# A nanobody against coenzyme PQQ synthesis protein D

The target was coenzyme PQQ synthesis protein D (PqqD) from Methanobacterium, possibly just one domain of it.

Target sequence: MSIKLSESSVICLSNKSISCNLDDEVVILGLDDGLYYGLDSVGAFVWDLIKEPVAVGEILENISNEYEDVPNTFKKDLMIFLDELLEKGLIEVRE

Starting nanobody, numbered sequentially along the chain: QVQLVEYGGGSVQAGGYLRLSCVASGSISDLYAIGWYRQAPGKERELVASISPFVGGAYADSVKGRFTISRDNAKNTVYLQMNSLKPEDTAVYYCAANRSPYDPPDYWGQGTQVTVSS

Structure prediction before any mutation:
């Protein structure tokens, strides 16, 4: 499988996950796989943006506005992260 | 090529603790995720904990709250702190890494035995 999302893709949280905030982290229970995911602070920031439908390009823009020294691998890592969430059913693409 | 070497296995009594280390070497810049799997006698290997971009720790339900995965990038080392150990945690623990989130781990360590006696 490969990355299925583009910057124009609009995504939001699916109903197959339960999450809560723990300080700067988000803890997610994946209902399909039964795993507990602890997102780091940047991951939690991204997760909060997805609570409402949002284009991937808007996520990238919000990151660049919030953080100064964004690594040059960030976009690649973000696209992989979002695609993993999509494959695991934790997020979904809006039409 | 990536090499993964585990350290820190051993025997402890229930309620005890151990800290496992996994030292990675080689072409490690290509890795997406690194973590720990375990296999008890007669059972399939199962994911215990992993680290990947934006995810500081993903945990199996059976170890959540007792085990903590962490990483020291300067040492290319991933740790598994195992607290409140139970006899059910007895297994061979493997460090494993994958280049892609879509595939099973590409690289495996040789494993380290953890034995928890009651």
């Amino acid at each position: 499988m490969s990355i299925k999302l583009s910057e124009s893709s609009v995504i939001c949280l699916s109903n197959k996950s339960i999450s809560c905030n723990l300080d700067d982290e988000v803890v997610i229970l994946g209902l399909d796989d039964g795993l507990y995911y602890g997102l780091d602070s940047v991951g939690a920031f991204v997760w909060d943006l997805i609570k409402e439908p949002v284009a991937v390009g808007e996520i990238l823009e919000n990151i660049s506005n919030e953080y100064e020294d964004v690594p040059n691998t960030f976009k690649k890592d973000l696209m992989i992260f979002l695609d993993e969430l999509l494959e695991k059913g934790l997020i979904e693409v809006r039409e | 090529q990536v090499q993964l070497v585990e350290y820190g296995g051993g025997s402890v009594q229930a309620g005890g603790y151990l800290r496992l280390s996994c030292v990675a070497s080689g072409s490690i810049s290509d890795l997406y995720a690194i973590g720990w799997y375990r296999q008890a006698p007669g059972k399939e290997r199962e994911l215990v904990a992993s680290i990947s971009p934006f995810v500081g720790g993903a945990y199996a339900d059976s170890v959540k709250g007792r085990f903590t995965i962490s990483r020291d990038n300067a040492k290319n080392t991933v740790y598994l702190q195992m607290n409140s150990l139970k006899p059910e945690d007895t297994a061979v623990y493997y460090c494993a890494a994958n280049r892609s989130p879509y595939d099973p781990p590409d690289y495996w360590g040789q494993g380290t035995q953890v034995t928890v006696s009651s």

All structures and outcomes here were computed by structure prediction, and none has been tested experimentally.

## CDR2 and the CDR3 contact

The first mutant put leucine in place of the binder's Phe54. This CDR2 residue lay against the target's helical Val42, Gly43, Phe74, Asp77, Leu78 and Phe81, and made a main-chain hydrogen bond to Asp40. Predicted affinity was far lower than for the starting design, the initial reference. No reliable binding mode emerged; leucine probably could not fill the space occupied by a flat ring.

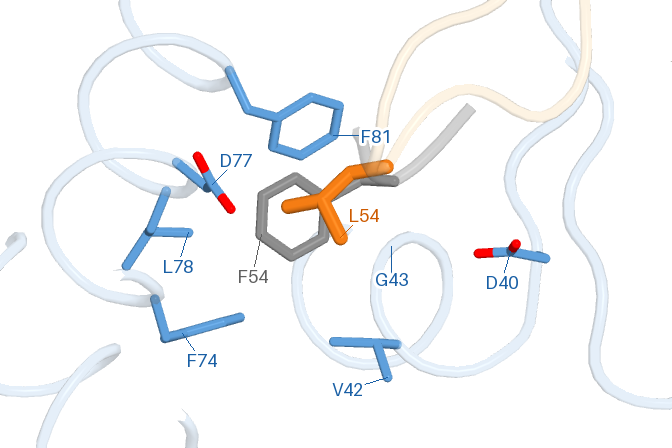
Leucine in place of Phe54 among target Val42, Phe74, Leu78 and Phe81, with the old side chain gray, the new one orange and the target blue. The close-ups each come from a single predicted structure, whose polar contacts are dashed; the discussion ignores those that don't recur across predictions.

Next came tyrosine in place of Gly56 and proline in place of Tyr59, whose backbones had hydrogen-bonded to the target's strand at Gly38 and Tyr36, respectively. The modelled interface deteriorated sharply, and the nanobody could not be placed with confidence. Proline lacks an amide hydrogen and may have disrupted the strand pairing, though either change could have been responsible.

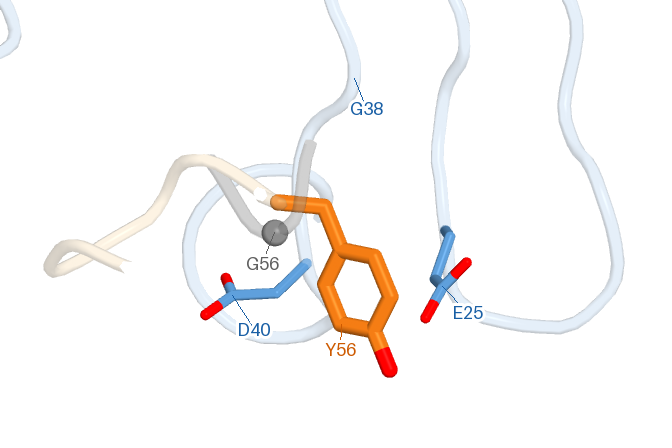
Tyrosine in place of Gly56, with target Glu25, Gly38 and Asp40.

Alanine in place of Tyr59 was combined with valine in place of Tyr102, a CDR3 residue that touched target Ser2 and Asp83 and hydrogen-bonded to the latter. This mutant was far inferior by the score, with an uncertain placement. Two aromatic rings had gone at once, so their contributions could not be separated.

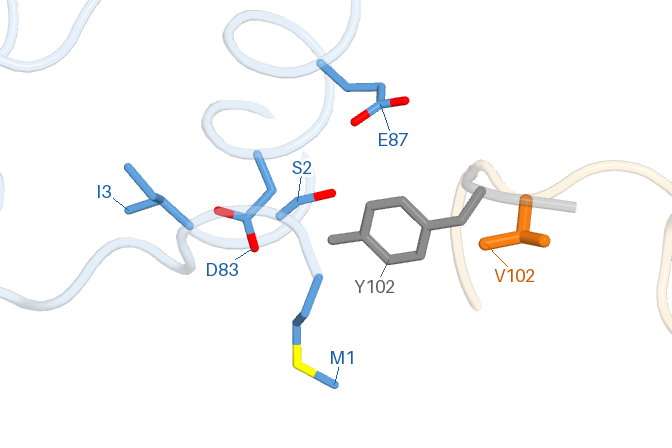
Valine in place of Tyr102, near target Ser2, Asp83 and Glu87.

Another mutant carried tryptophan in place of Val55, which rested on target Phe81, and tyrosine in place of Gly57, whose backbone bonded to target Gly38. Predicted affinity fell steeply, and no dependable complex was obtained. Either large ring may have crowded the loop where it ran along the target's strand.

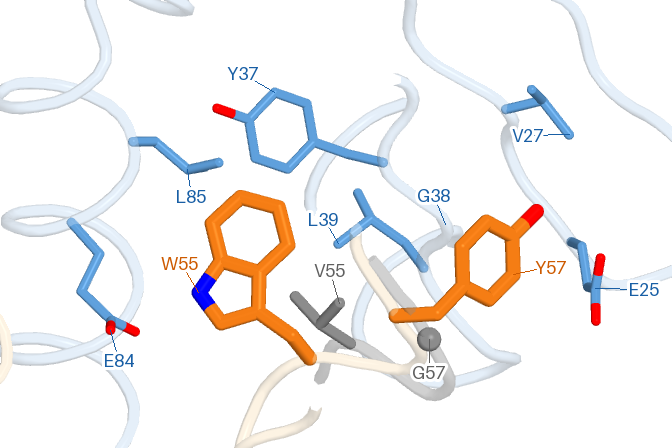
Tryptophan in place of Val55 and tyrosine in place of Gly57, with target Glu25, Tyr37, Gly38 and Leu39.

Leucine in place of Phe54 returned, now with leucine in place of Tyr102, altering both the contact between the target's helices and the one at its Asp83. The mutant was inferior by the score, and its docking remained uncertain. The loss was smaller than with Leu54 alone, a difference that no contacts were available to explain.

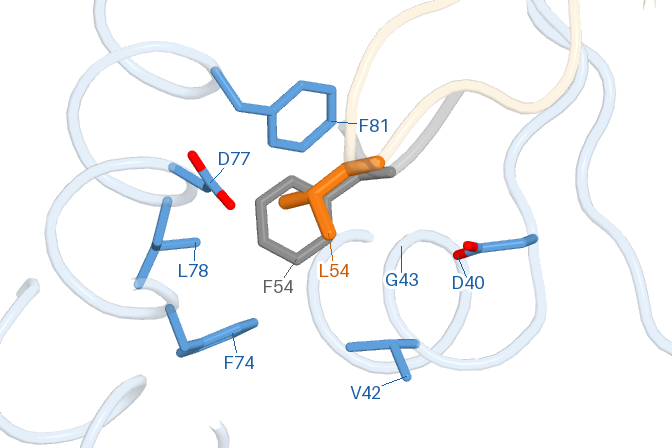
Leucine in place of Phe54 in the double mutant, with target Val42, Phe74, Leu78 and Phe81.

Valine in place of Phe54 then brought a shorter, branched side chain to the pocket lined by target Val42, Phe74, Leu78 and Phe81. The modelled interface deteriorated badly, leaving no trustworthy arrangement. As with leucine, hydrophobicity without the ring's reach and shape seemed insufficient.

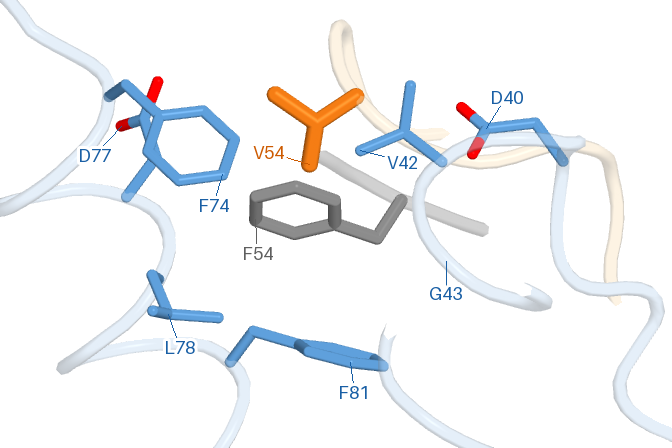
Valine in place of Phe54, laid onto the earlier pose beside target Val42, Phe74, Leu78 and Phe81.

Threonine in place of Pro53, which touched target Asp77, was paired with serine in place of Gly57, the backbone partner of target Gly38. Predicted affinity was much lower, and the binding mode was unresolved. Proline restrains a backbone and glycine permits unusual angles, so either change might have reshaped CDR2. None of the mutants so far had displaced the starting design.

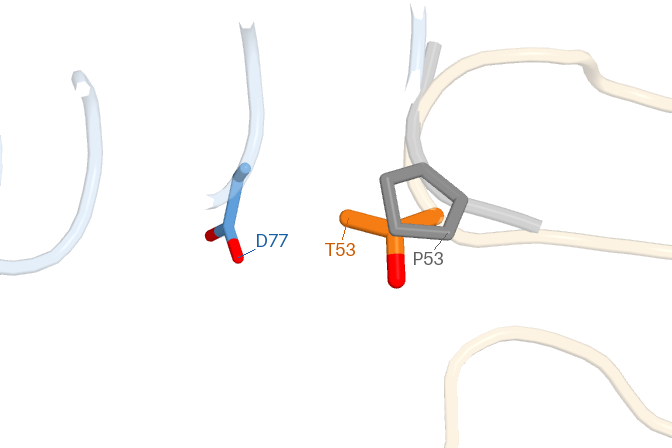
Threonine in place of Pro53, next to target Asp77.

## CDR1

Phenylalanine in place of Tyr32 removed a hydroxyl from a residue that lay against target Ile80 and Glu84 and hydrogen-bonded to the glutamate. The modelled interface improved, and this mutant became the reference. The ring kept both contacts, while the binder's Ser52 now supplied a hydrogen bond to Glu84. The hydroxyl was apparently dispensable, and its removal may have let the carboxylate settle against the serine.

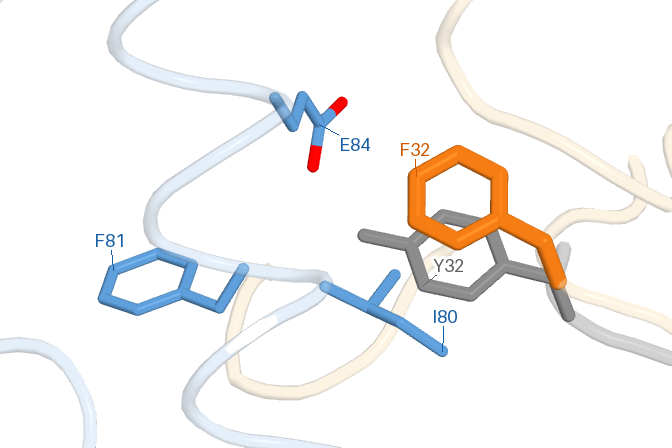
Phenylalanine in place of Tyr32, with target Ile80, Phe81 and Glu84.

On that background, alanine went in place of Ser29, which had no persistent contact with the target. Predicted affinity was essentially unchanged, and the serine was kept. Alanine made no lasting contact either, as might be expected outside the binding surface.

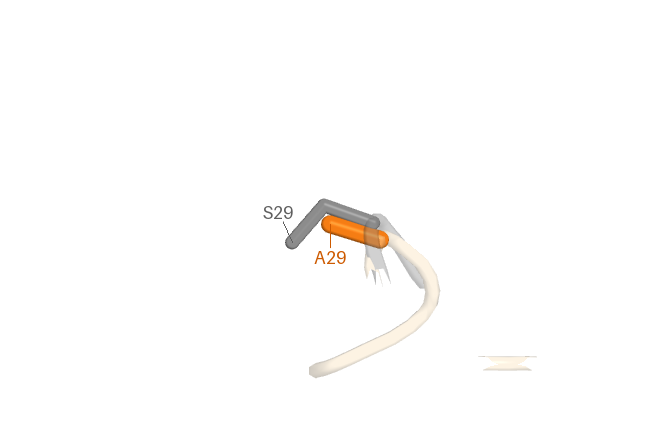
Alanine in place of Ser29, with no target residue close enough to be drawn.

## CDR2 between the helices and the strand

Tyrosine in place of Phe54 added a hydroxyl to the ring that sat among target Val42, Phe74, Leu78 and Phe81. By the score, the mutant was far inferior to the Phe32 reference, and it had no convincing docked position. Aromatic character alone was therefore not enough; the largely nonpolar pocket probably offered the hydroxyl neither room nor a partner.

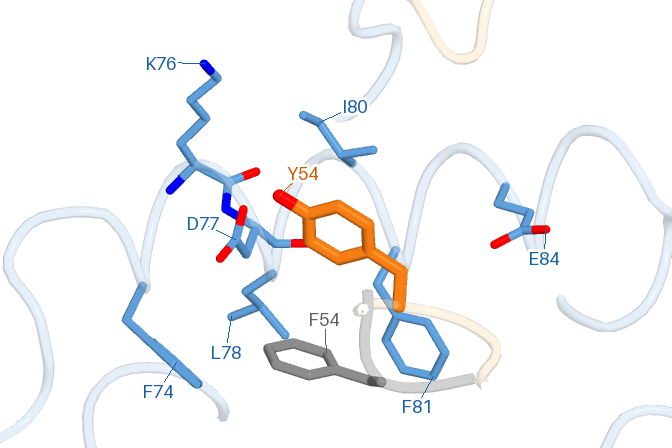
Tyrosine in place of Phe54, laid onto the earlier pose near target Phe74, Asp77, Leu78 and Phe81.

Glycine in place of Phe54 removed the side chain from that same pocket altogether. The modelled interface deteriorated severely, with no reliable orientation. Glycine could in principle still bond to target Asp40 through its backbone, which suggested that this bond could not substitute for the ring.

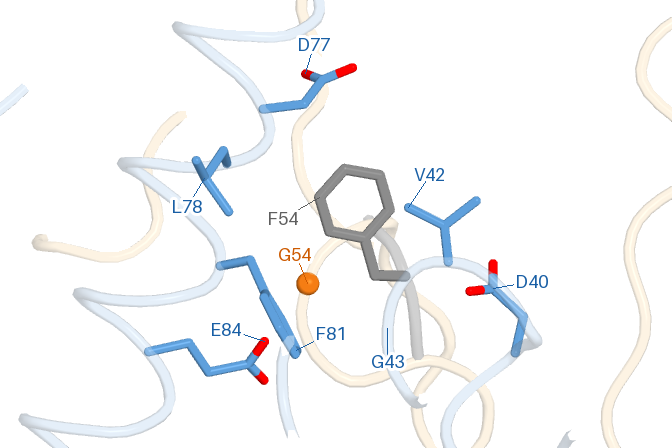
Glycine in place of Phe54, laid onto the earlier pose with target Asp40, Val42, Leu78 and Phe81.

Isoleucine in place of Pro53 altered the contact with target Asp77, this time as a single change. Predicted affinity dropped a long way, and the complex was poorly defined. Proline's rigid ring may have shaped the turn that presented Phe54, a job for which isoleucine, like threonine earlier, would be ill suited.

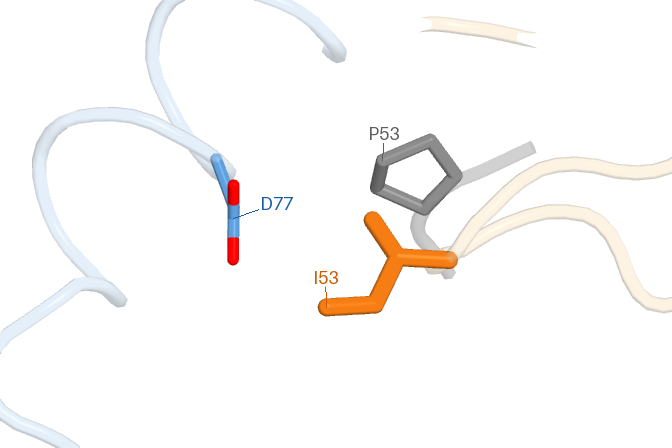
Isoleucine in place of Pro53, beside target Asp77.

Alanine in place of Val55 trimmed the side chain that touched target Phe81. This mutant was greatly inferior by the score, and its position on the target was uncertain. A lone methyl group probably left too little nonpolar surface against the phenylalanine.

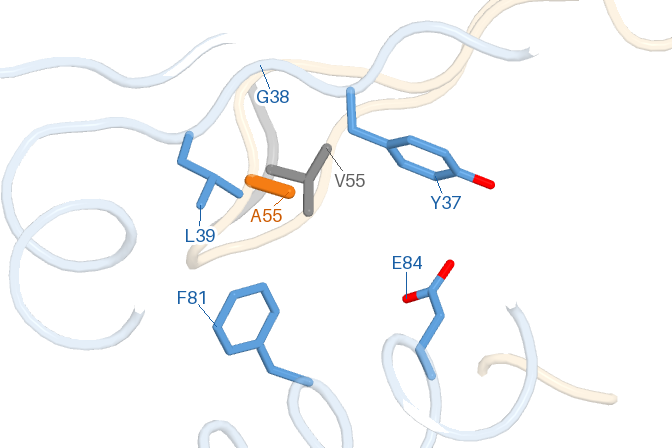
Alanine in place of Val55, with target Tyr37, Leu39 and Phe81.

Aspartate in place of Ala58 introduced a charge where a methyl group had rested on target Tyr37. Predicted affinity was far lower. Asp58 found no stable partner, and the nanobody shifted. Its Phe54 picked up target Val46, but Leu47 left target Leu35, and both Phe32 and Ser52 lost target Glu84. A carboxylate was probably too large and too costly to desolvate against the tyrosine ring.

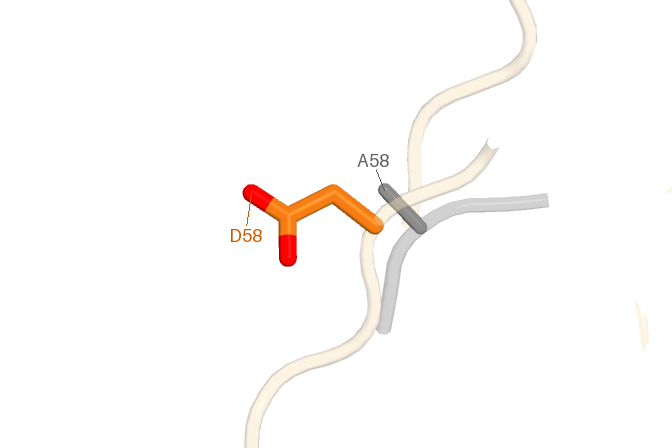
Aspartate in place of Ala58, with the old binder laid onto the new pose and no target residue near enough to be drawn.

Isoleucine in place of Val55 lengthened the side chain on target Phe81 by one carbon. The mutant was superior by the score and became the reference, carrying Phe32 with it. Ile55 kept the Phe81 contact and also reached target Tyr37 and Leu39. Together with the alanine result, this suggested a hydrophobic space between helix and strand that valine had only partly filled.

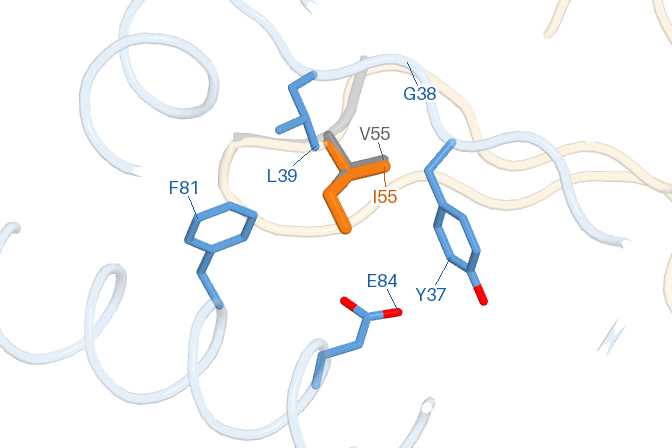
Isoleucine in place of Val55, among target Tyr37, Leu39 and Phe81.

## The strand edge and the Asp83 helix

Arginine in place of Gly56 was introduced together with tryptophan in place of Tyr102. The glycine had offered only its backbone bond to target Gly38. In the current reference, the tyrosine touched target Lys4, Asp83 and Glu87 and hydrogen-bonded to Asp83. The modelled interface improved, and both changes were carried forward.

Arg56 retained the backbone bond and lay against target Glu25, forming a salt bridge. Trp102 preserved the tyrosine's interactions, including the hydrogen bond, and extended to target Leu86, although Ile55 lost touch with target Leu39. Charge pairing and the larger ring were both plausible contributors, but neither change was tested alone.

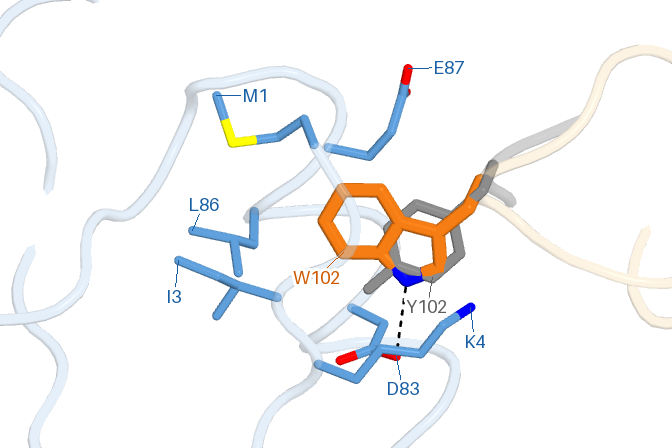
Tryptophan in place of Tyr102, with target Lys4, Asp83, Leu86 and Glu87.

Leucine in place of Gly57 added a side chain to the other residue bonded through its backbone to target Gly38. Predicted affinity was much lower, so the reference stood. Leu57 held no consistent contact, and the nanobody moved. Its Trp102 gained target Glu84, which Phe32 and Ser52 both lost, while Leu47 parted from target Leu35. Close strand pairing probably left no room for a side chain here, consistent with the earlier double mutants containing Tyr57 or Ser57.

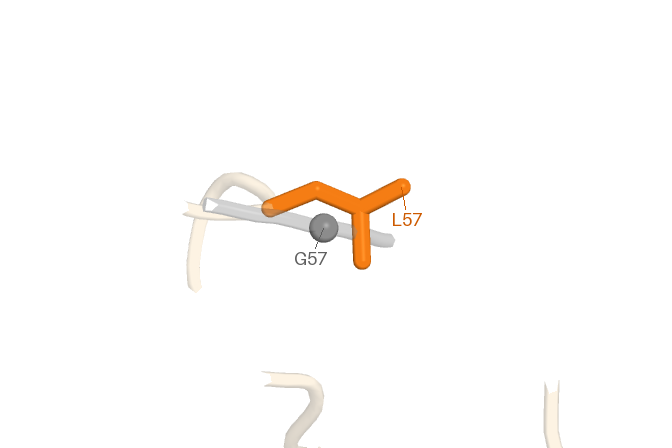
Leucine in place of Gly57, with the old binder laid onto the new pose and no target residue within drawing distance.

## The whole interface

The best design carried Phe32, Ile55, Arg56 and Trp102. It was far superior to the starting nanobody by the score, and its interface was predicted with confidence.

Final sequence: QVQLVEYGGGSVQAGGYLRLSCVASGSISDLFAIGWYRQAPGKERELVASISPFIRGAYADSVKGRFTISRDNAKNTVYLQMNSLKPEDTAVYYCAANRSPWDPPDYWGQGTQVTVSS

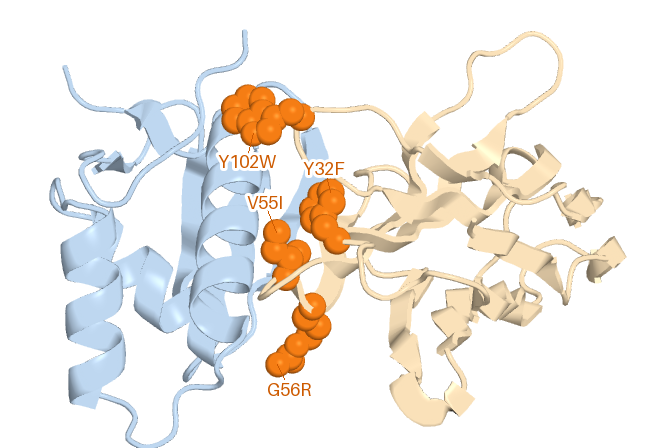
The final complex, with the target pale blue, the binder pale orange and the side chains that differ from the start shown as orange spheres.

The predictions favored a binder that inserted Phe54 between the target's helices while pairing its CDR2 backbone with the target's Tyr36, Gly38 and Asp40. Position 54 called for phenylalanine, since smaller side chains and tyrosine all fared worse. Beside it, the models preferred proline at 53 and a medium, branched hydrophobe at 55, where isoleucine bridged target Tyr37 and Phe81. Along the strand, they favored glycine at 57 and a small, uncharged residue at 58. Tyr59 was changed only in double mutants, leaving its side-chain requirement unsettled, and the framework contacts of Leu47, Asp61 and Lys64 with target Leu35 and Tyr36 went untested.

Around that core, the predictions favored phenylalanine at 32 against target Ile80 and Glu84, with Ser52 hydrogen-bonding to the glutamate. They also favored, as a pair, arginine at 56 facing target Glu25 and tryptophan at 102 against target Asp83 and Leu86. The changes to avoid, by these predictions, were replacing Phe54 or Pro53, shrinking residue 55, adding bulk at 57 and putting a negative charge at 58.